Designing a minibinder against peptidyl-tRNA hydrolase

The target, peptidyl-tRNA hydrolase: MEENIKQVIIIRKDLKMPKGKMVAQGSHASLGAILETMRRKELNKNSYELILDIEKHSDLDVWINGIFKKVCLYVNSESELTNIYNKAMEMKLPAYMTVDLGLTVFNGVKQKTAVAIGPAKGDKIDEITGNLKLL

The starting minibinder: GEREEWERLAAEVSRLYREVARKFPGYFKNPEGKPPEGMTPEELRRLARLLRAMLAEEDEDRRDDLYMQLYSASQEAAARIAEEERRRRAQ

Structure prediction before any mutation:
Amino acid sequence: MEENIKQVIIIRKDLKMPKGKMVAQGSHASLGAILETMRRKELNKNSYELILDIEKHSDLDVWINGIFKKVCLYVNSESELTNIYNKAMEMKLPAYMTVDLGLTVFNGVKQKTAVAIGPAKGDKIDEITGNLKLL
Amino acid sequence: GEREEWERLAAEVSRLYREVARKFPGYFKNPEGKPPEGMTPEELRRLARLLRAMLAEEDEDRRDDLYMQLYSASQEAAARIAEEERRRRAQ
């Protein structure tokens, strides 16, 4: 029962971020989608563990032990990005939205820059993102 | 004094920021950006150097690299200021 498990990363292309910034924002979303599911366990006053509970044969299990597939897509508006994130949440898929604070010391404007969805079955993710273009 | 140097540096950073925003639209979403009081003179000098380099850089890819250095410097200063504020409130 091998299914195509992937994580998609959706970037706001309309923001015209430099390439390095796009990589950083997308990476933040990809990692954030995993980190936010982890449990924190205090070991002592100076240390703790972050624990990722993985069920055998789950989408997460298949993904981390396979080719670790990621697909990069883009949208051209904040409303498109937000709608995609909300749909993923309604479907109870792993999802994370990156909010960039901008040049913080210059009182920058917060921008929604990227969303990651998954890891999950590709056909489920495609219900949300199947008509988006590759970045 | 130290305060006068800080004010000169902050004013220069603000001027350079606006010049970059004007010459290269798209890098800065807030055209009215100013450095906060909590920045050190060393941090302000670093920002000024990066902004001057961006103004002088005609190659978009190299200018984007300078922007990423500016972005990183901004994040570092903001993190330091936030940590100092956290420690002050814990006292």

The site centers on a target loop running from Gly102 through Leu103, Thr104, Val105 and Phe106 to Asn107 and Val109, flanked by the strand residues Asp100 and Gln111. Nearby lie Lys16 and Pro18 in another loop, and Leu15, Gly20, Lys21 and Gln25 in helices. Every structure and binding effect here is a model's plausible guess, not a measurement.

Substitutions are always in the binder, and each candidate is compared with the parent sequence, the best design so far. The starting binder has no reliably predicted placement, so its contacts are unknown.

What does Ser74 to Asp, a new negative charge in the binder's third helix, do? It is predicted to be tolerated, with no real gain. The binder's position remains uncertain, and the parent stays.

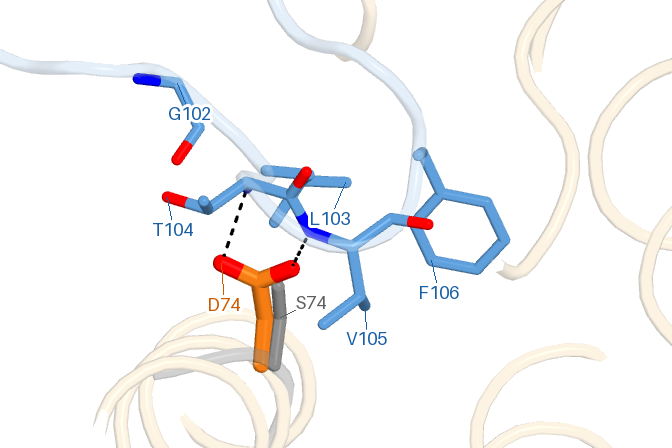
Ser74 to Asp beside target residues Gly102 to Phe106, with the old side chain gray, the new one orange and the target blue. Here and below, any dashes link polar atoms that lie close in one sampled model; the description keeps to bonds found in a majority of the models.

How does Gly33 to Tyr fare in the binder's loop? It is computed to be unfavorable. The loop may need glycine's flexibility, but there is no dependable pose to check.

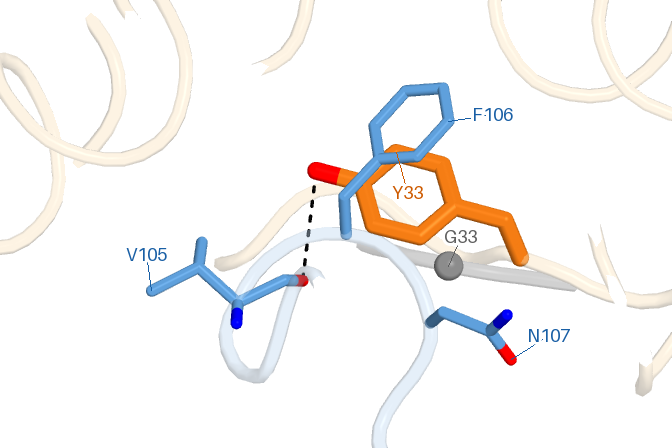
Gly33 to Tyr near the target's Val105, Phe106 and Asn107.

What if Pro35 to Ile and Pro36 to Tyr, in the loop, join Tyr71 to Lys in the third helix? The candidate is inferior by the score. It remains unplaced, and no single substitution can be blamed.

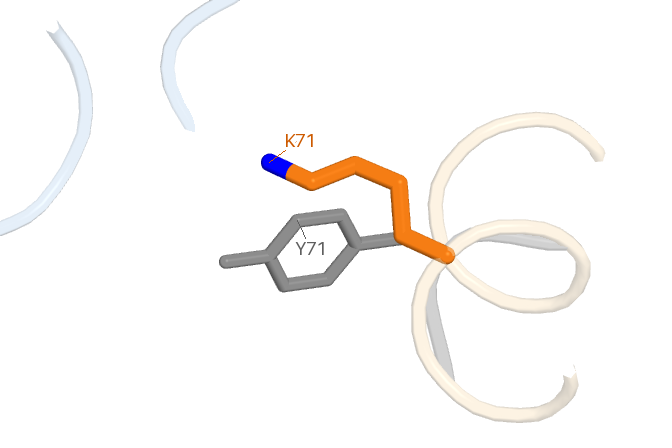
Tyr71 to Lys, with the old binder laid onto the new pose and no target residue close enough to draw.

Does Tyr17 to Arg in the first helix, with Tyr67 to Phe in the third, make a difference? The pair is predicted to impair binding. An aromatic ring and a hydroxyl are gone, but no trustworthy contacts show which matters.

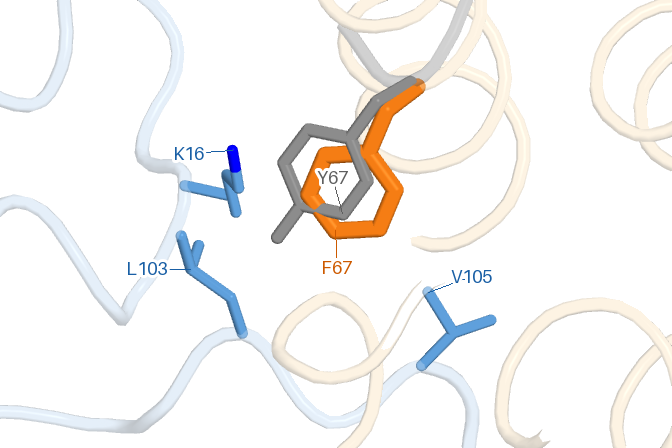
Tyr67 to Phe near the target's Lys16, Leu103 and Val105, with the old binder laid onto the new pose.

What comes of enlarging a loop side chain with Met39 to Trp? This is predicted to be damaging, and the still uncertain pose offers no explanation.

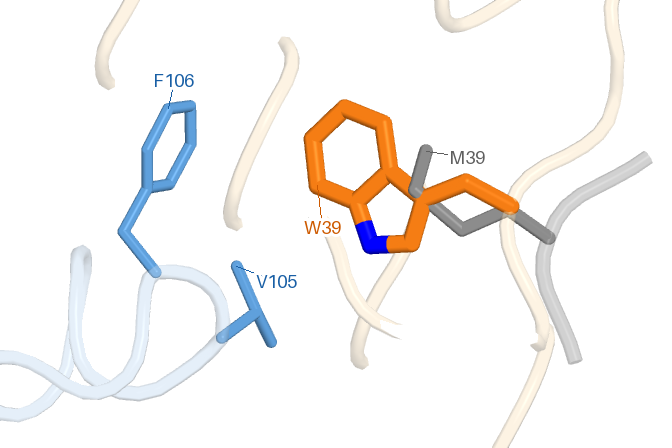
Met39 to Trp beside the target's Val105 and Phe106.

And Met68 to Tyr, in the third helix? It is computed to be unfavorable. Exchanging a flexible chain for a rigid ring leaves the binder as unsettled as before.

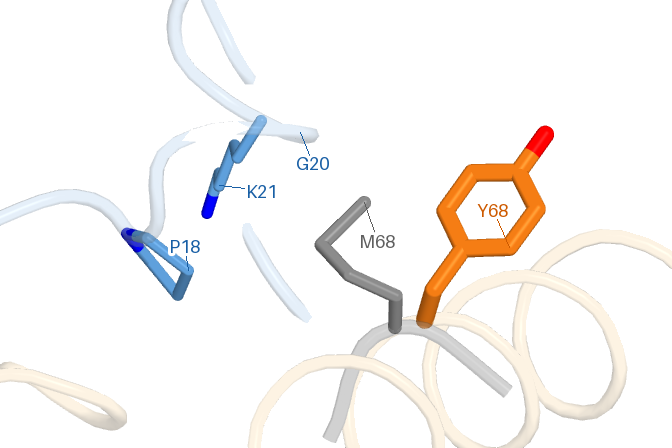
Met68 to Tyr by the target's Pro18, Gly20 and Lys21.

How does that helix take Ala77 to Glu? The prediction is essentially neutral. No definite binding mode emerges, and the parent is kept.

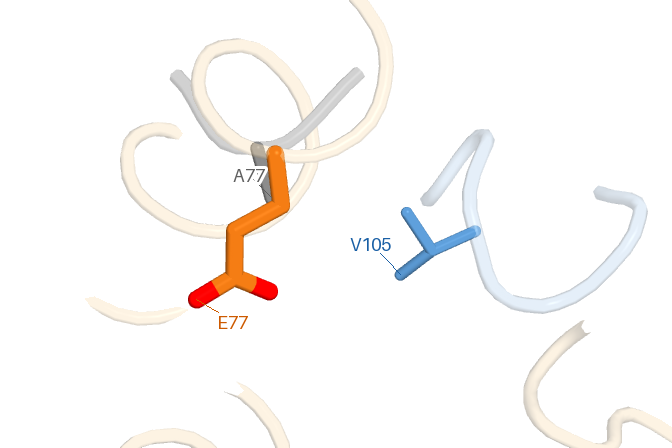
Ala77 to Glu near the target's Val105.

What about Asp61 to Asn with Met68 to Leu, both in the same helix? Conservative as they are, together they are inferior by the score. There are no reliable contacts to say why.

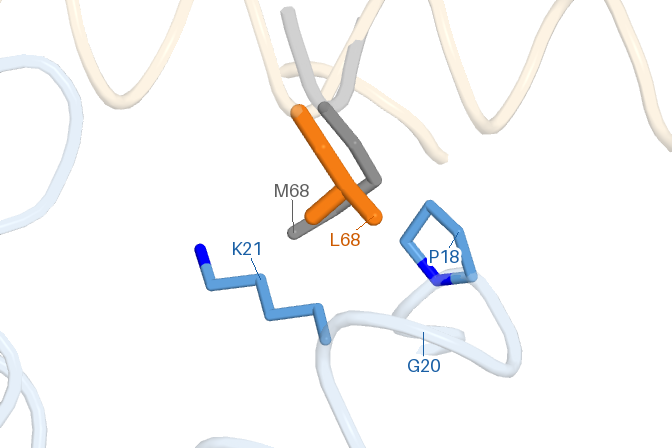
Met68 to Leu by the target's Pro18, Gly20 and Lys21.

What happens with Pro36 to Lys in the loop? It is predicted to improve binding and becomes the parent sequence. The binder now takes a definite position, with Lys36 resting against the target's Val105 and forming a backbone-to-backbone hydrogen bond with it. Proline lacks an amide hydrogen and restricts the chain, so removing it may permit this pairing. That cannot be enough in every context, since Tyr36 gave no reliable pose alongside two other substitutions.

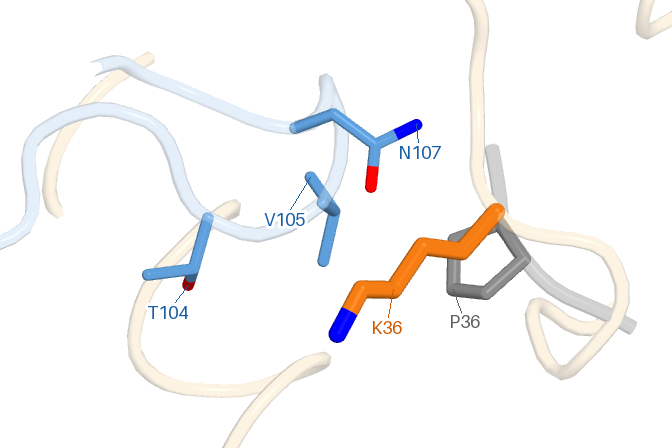
Pro36 to Lys beside the target's Thr104, Val105 and Asn107.

What does Gly26 to Trp do, at a loop position that only grazes the target's Leu15 and Lys16? It is predicted to be advantageous and is carried forward. Trp26 lies against Lys16, probably because its broad ring can cover the hydrocarbon part of a lysine that glycine hardly reaches.

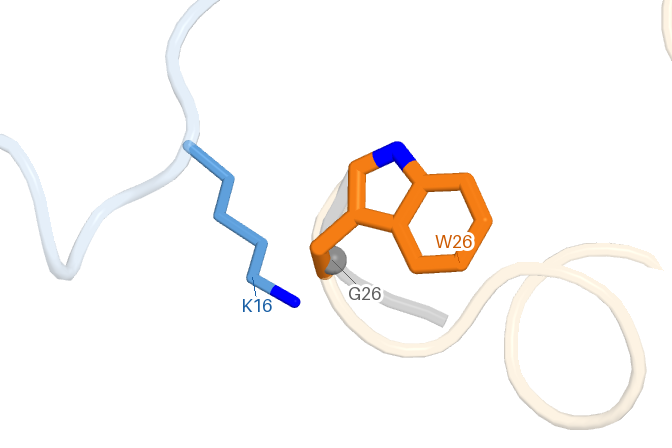
Gly26 to Trp with the target's Lys16.

Now, what of Tyr17 to His, Asp64 to Pro and Met68 to Tyr together? In the parent, Tyr17 touches the target's Phe106, Asp64 its Pro18, and Met68 its Pro18 and Lys21. The candidate is far inferior by the score, and the binder loses its definite placement. Proline may disturb the third helix, and Tyr68 was already unfavorable alone, but the causes cannot be separated.

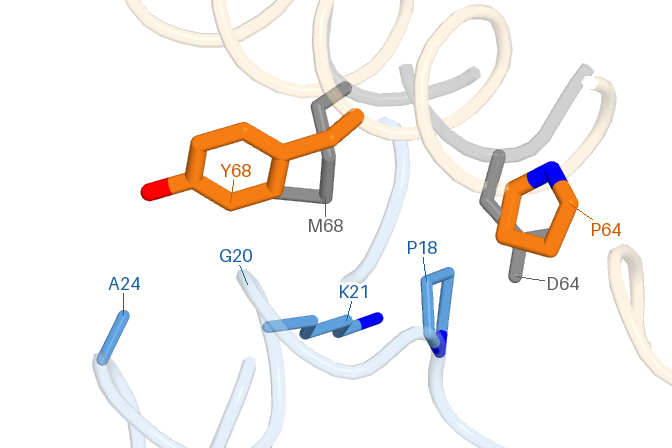
Met68 to Tyr and Asp64 to Pro near the target's Pro18, Gly20, Lys21 and Ala24.

How do Leu47 to Phe and Leu51 to Phe, in the second helix, combine with Ser74 to Asp? Leu47 touches the target's Phe106, Leu51 has no lasting contact, and Ser74 meets Leu103 while hydrogen bonding to the backbone of Thr104 and Val105. The set is computed to be favorable and becomes the parent.

Both new rings reach Phe106, and Phe47 also covers Val105. Asp74 keeps serine's interactions and adds packing on Thr104. Elsewhere, the binder's Asn30, Met68 and Leu70 gain contact with the target's Val109, Gly20 and Leu103 respectively, while its Tyr71 leaves Gly102 and Leu103. The rings plausibly enclose the loop's hydrophobic side chains while the carboxylate accepts bonds from backbone amides. Credit stays with the group, as Asp74 alone was neutral in the unplaced starting binder.

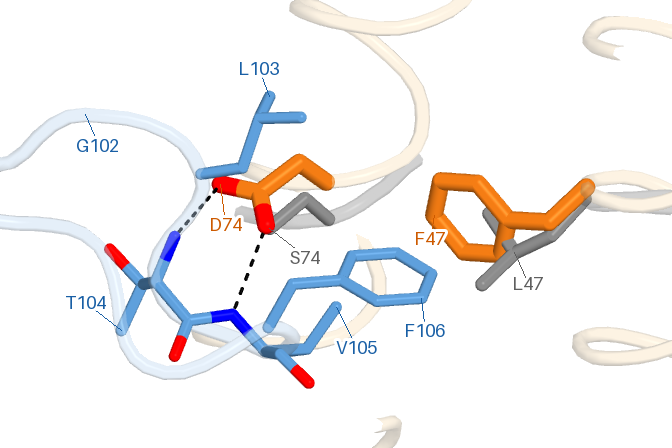
Ser74 to Asp and Leu47 to Phe around target residues Gly102 to Phe106.

What follows from Leu70 to Tyr, where the third helix meets the target's Leu103? It is predicted to be severely damaging. Tyr70 contacts Phe106 instead, the binder's Phe28 loses Leu103, and its Tyr71 loses hydrogen bonds to the target's Gln25 and Asp100. The ring seems too large for this spot and probably displaces its neighbors.

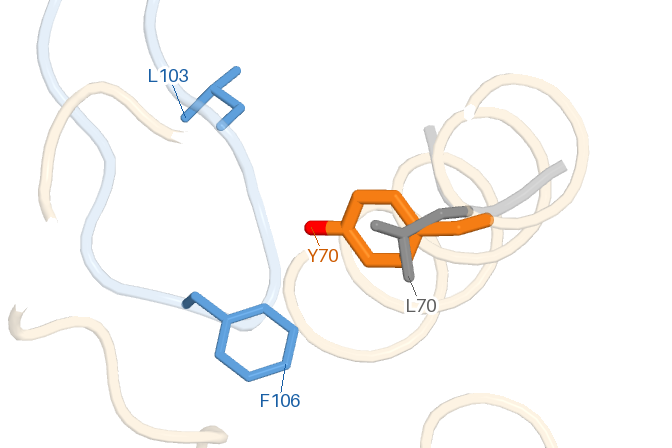
Leu70 to Tyr with the target's Leu103 and Phe106.

What about Phe28 to Leu in the loop with Ala79 to Leu in the third helix? Phe28 sits against the target's Leu103, while Ala79 has no regular target partner. The pair is superior by the score, and both are kept. Leu28 still touches Leu103, and Leu79 stays off the target. The binder's Tyr71 regains the target's Gly102, and its Lys29 loses Val109. A closer fit or a steadier helix might be responsible, but the contacts do not settle it.

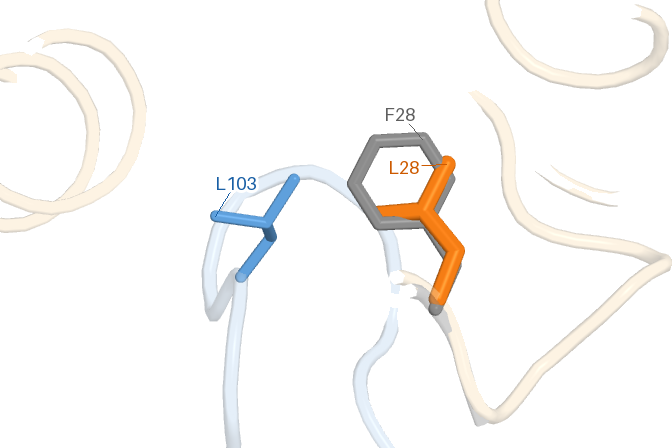
Phe28 to Leu beside the target's Leu103.

Suppose Trp26 to Gly, Asp74 to Ala and Leu79 to Ala come together: what then? Trp26 covers the target's Lys16, Asp74 packs on Leu103 and Thr104 and bonds to that loop's backbone, and Leu79 makes no steady contact. The combination is predicted to impair binding greatly. Gly26 only brushes Leu15, and Ala74 hardly meets Leu103 and Val105, with no hydrogen bonds. The binder's loop gains contacts with the target's Leu15 and Pro18 but loses others with Leu103, Val109 and Gln111, suggesting a shift once its anchors are gone.

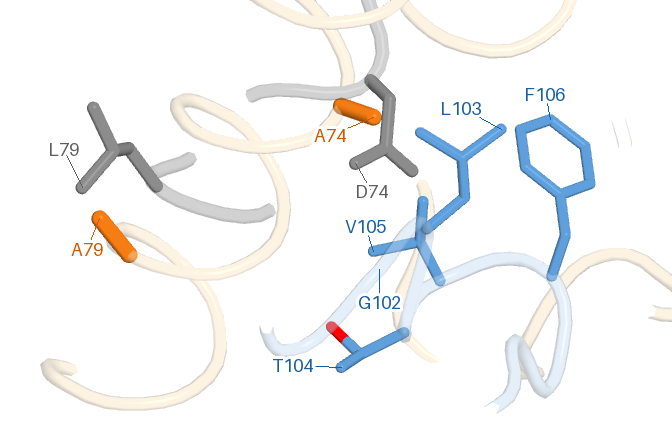
Asp74 to Ala and Leu79 to Ala, shown with target residues Gly102 to Phe106.

How does Asn30 to Trp fare, replacing a loop residue that touches the target's Val109 and hydrogen bonds to the backbone of Asn107? It is computed to be strongly unfavorable. Trp30 keeps the Val109 contact but not the bond, so extra hydrophobic surface apparently cannot replace a well-placed polar group here.

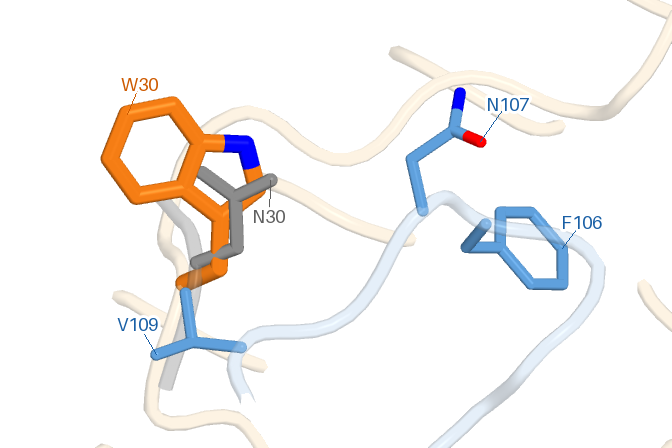
Asn30 to Trp near the target's Phe106, Asn107 and Val109.

What does Tyr17 to Leu do where the first helix meets the target's Phe106? It is predicted to be damaging. Leu17 still reaches Phe106, so the contact alone does not explain the result. Tyrosine's larger ring may fit better, consistent with the inferior candidates carrying Arg17 or His17, though those had other substitutions too.

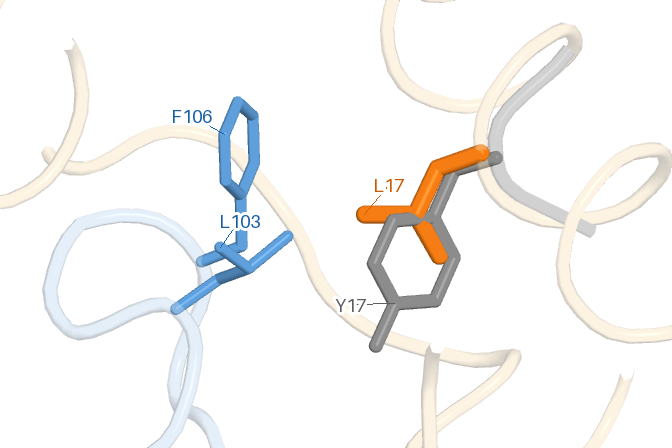
Tyr17 to Leu with the target's Leu103 and Phe106.

What about Met68 to Arg with Ala78 to Leu, both in the third helix? Met68 lies across the target's Pro18, Gly20 and Lys21, and Ala78 touches Thr104. The candidate is far inferior by the score. Leu78 still meets Thr104, but Arg68 finds no stable partner, and the binder's Tyr71 loses its packing on Lys21 and Asp100 and its bond to Gln25. Arginine's charge may be unwelcome beside Lys21, although crowding by Leu78 could also contribute.

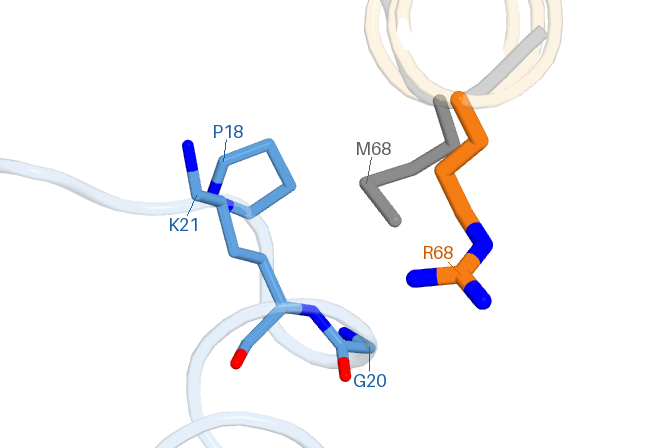
Met68 to Arg by the target's Pro18, Gly20 and Lys21.

What if Trp26 to Gly and Asp74 to Ala are made with Leu79 left in place? These again replace the residues that cover the target's Lys16 and bond to the backbone of Thr104 and Val105. The pair is predicted to be highly damaging. Both small residues scarcely touch the target, and the binder's Leu28, Phe47 and Met68 lose Leu103, Val105 and Pro18 respectively. The large loss therefore needs no change at position 79, though how it divides between 26 and 74 is unknown.

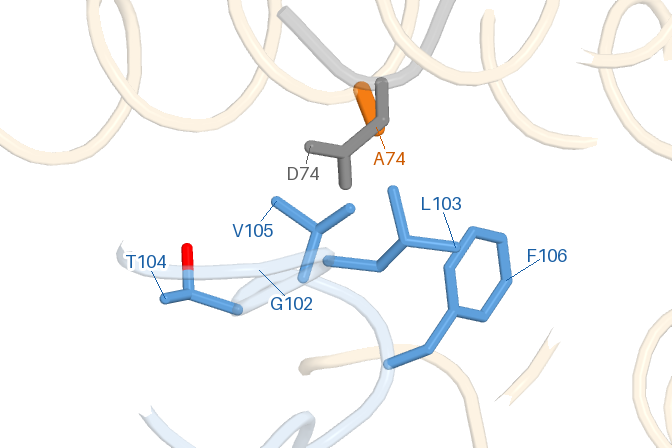
Asp74 to Ala beside target residues Gly102 to Phe106.

The best design overall carries Gly26 to Trp, Phe28 to Leu, Pro36 to Lys, Leu47 to Phe, Leu51 to Phe, Ser74 to Asp and Ala79 to Leu. It is far superior to the start by the score, with a confidently predicted interface.

Its sequence is: GEREEWERLAAEVSRLYREVARKFPWYLKNPEGKPKEGMTPEELRRFARLFRAMLAEEDEDRRDDLYMQLYSADQEAALRIAEEERRRRAQ

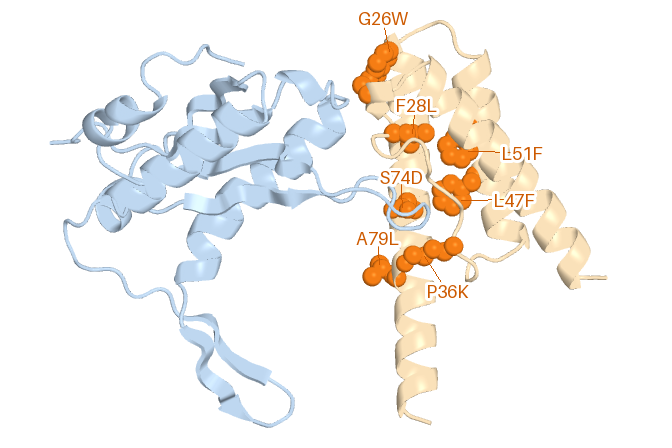
The whole final complex, with the target pale blue, the binder pale orange and side chains that differ from the start as orange spheres.

So what does this target want from a binder? The predictions favor hydrophobic enclosure of its loop. The binder's Val13, Tyr17, Pro35, Phe47 and Phe51 surround the target's Phe106, its Met39 and Phe47 meet Val105, and its compact Leu28 and Leu70 flank Leu103. They also favor hydrogen bonds to that loop's backbone, from the binder's Asp74, Asn30 and the main chain of Lys36.

Beside the loop, the favored design sets Trp26 against the target's Lys16 and a flexible, uncharged Met68 over Pro18, Gly20 and Lys21. Its Tyr67 hydrogen bonds to the target's Lys21, and its Tyr71 to Gln25 and Asp100, although neither tyrosine was tested alone.

The predictions argue against proline at binder position 36, a bulky ring at 30 or 70, leucine at 17, and shrinking 26 and 74 together. Every candidate that replaced Met68 was also inferior, though most carried other substitutions. Extra bulk appears to pay where it reaches uncovered target surface, and to cost where it displaces a hydrogen bond.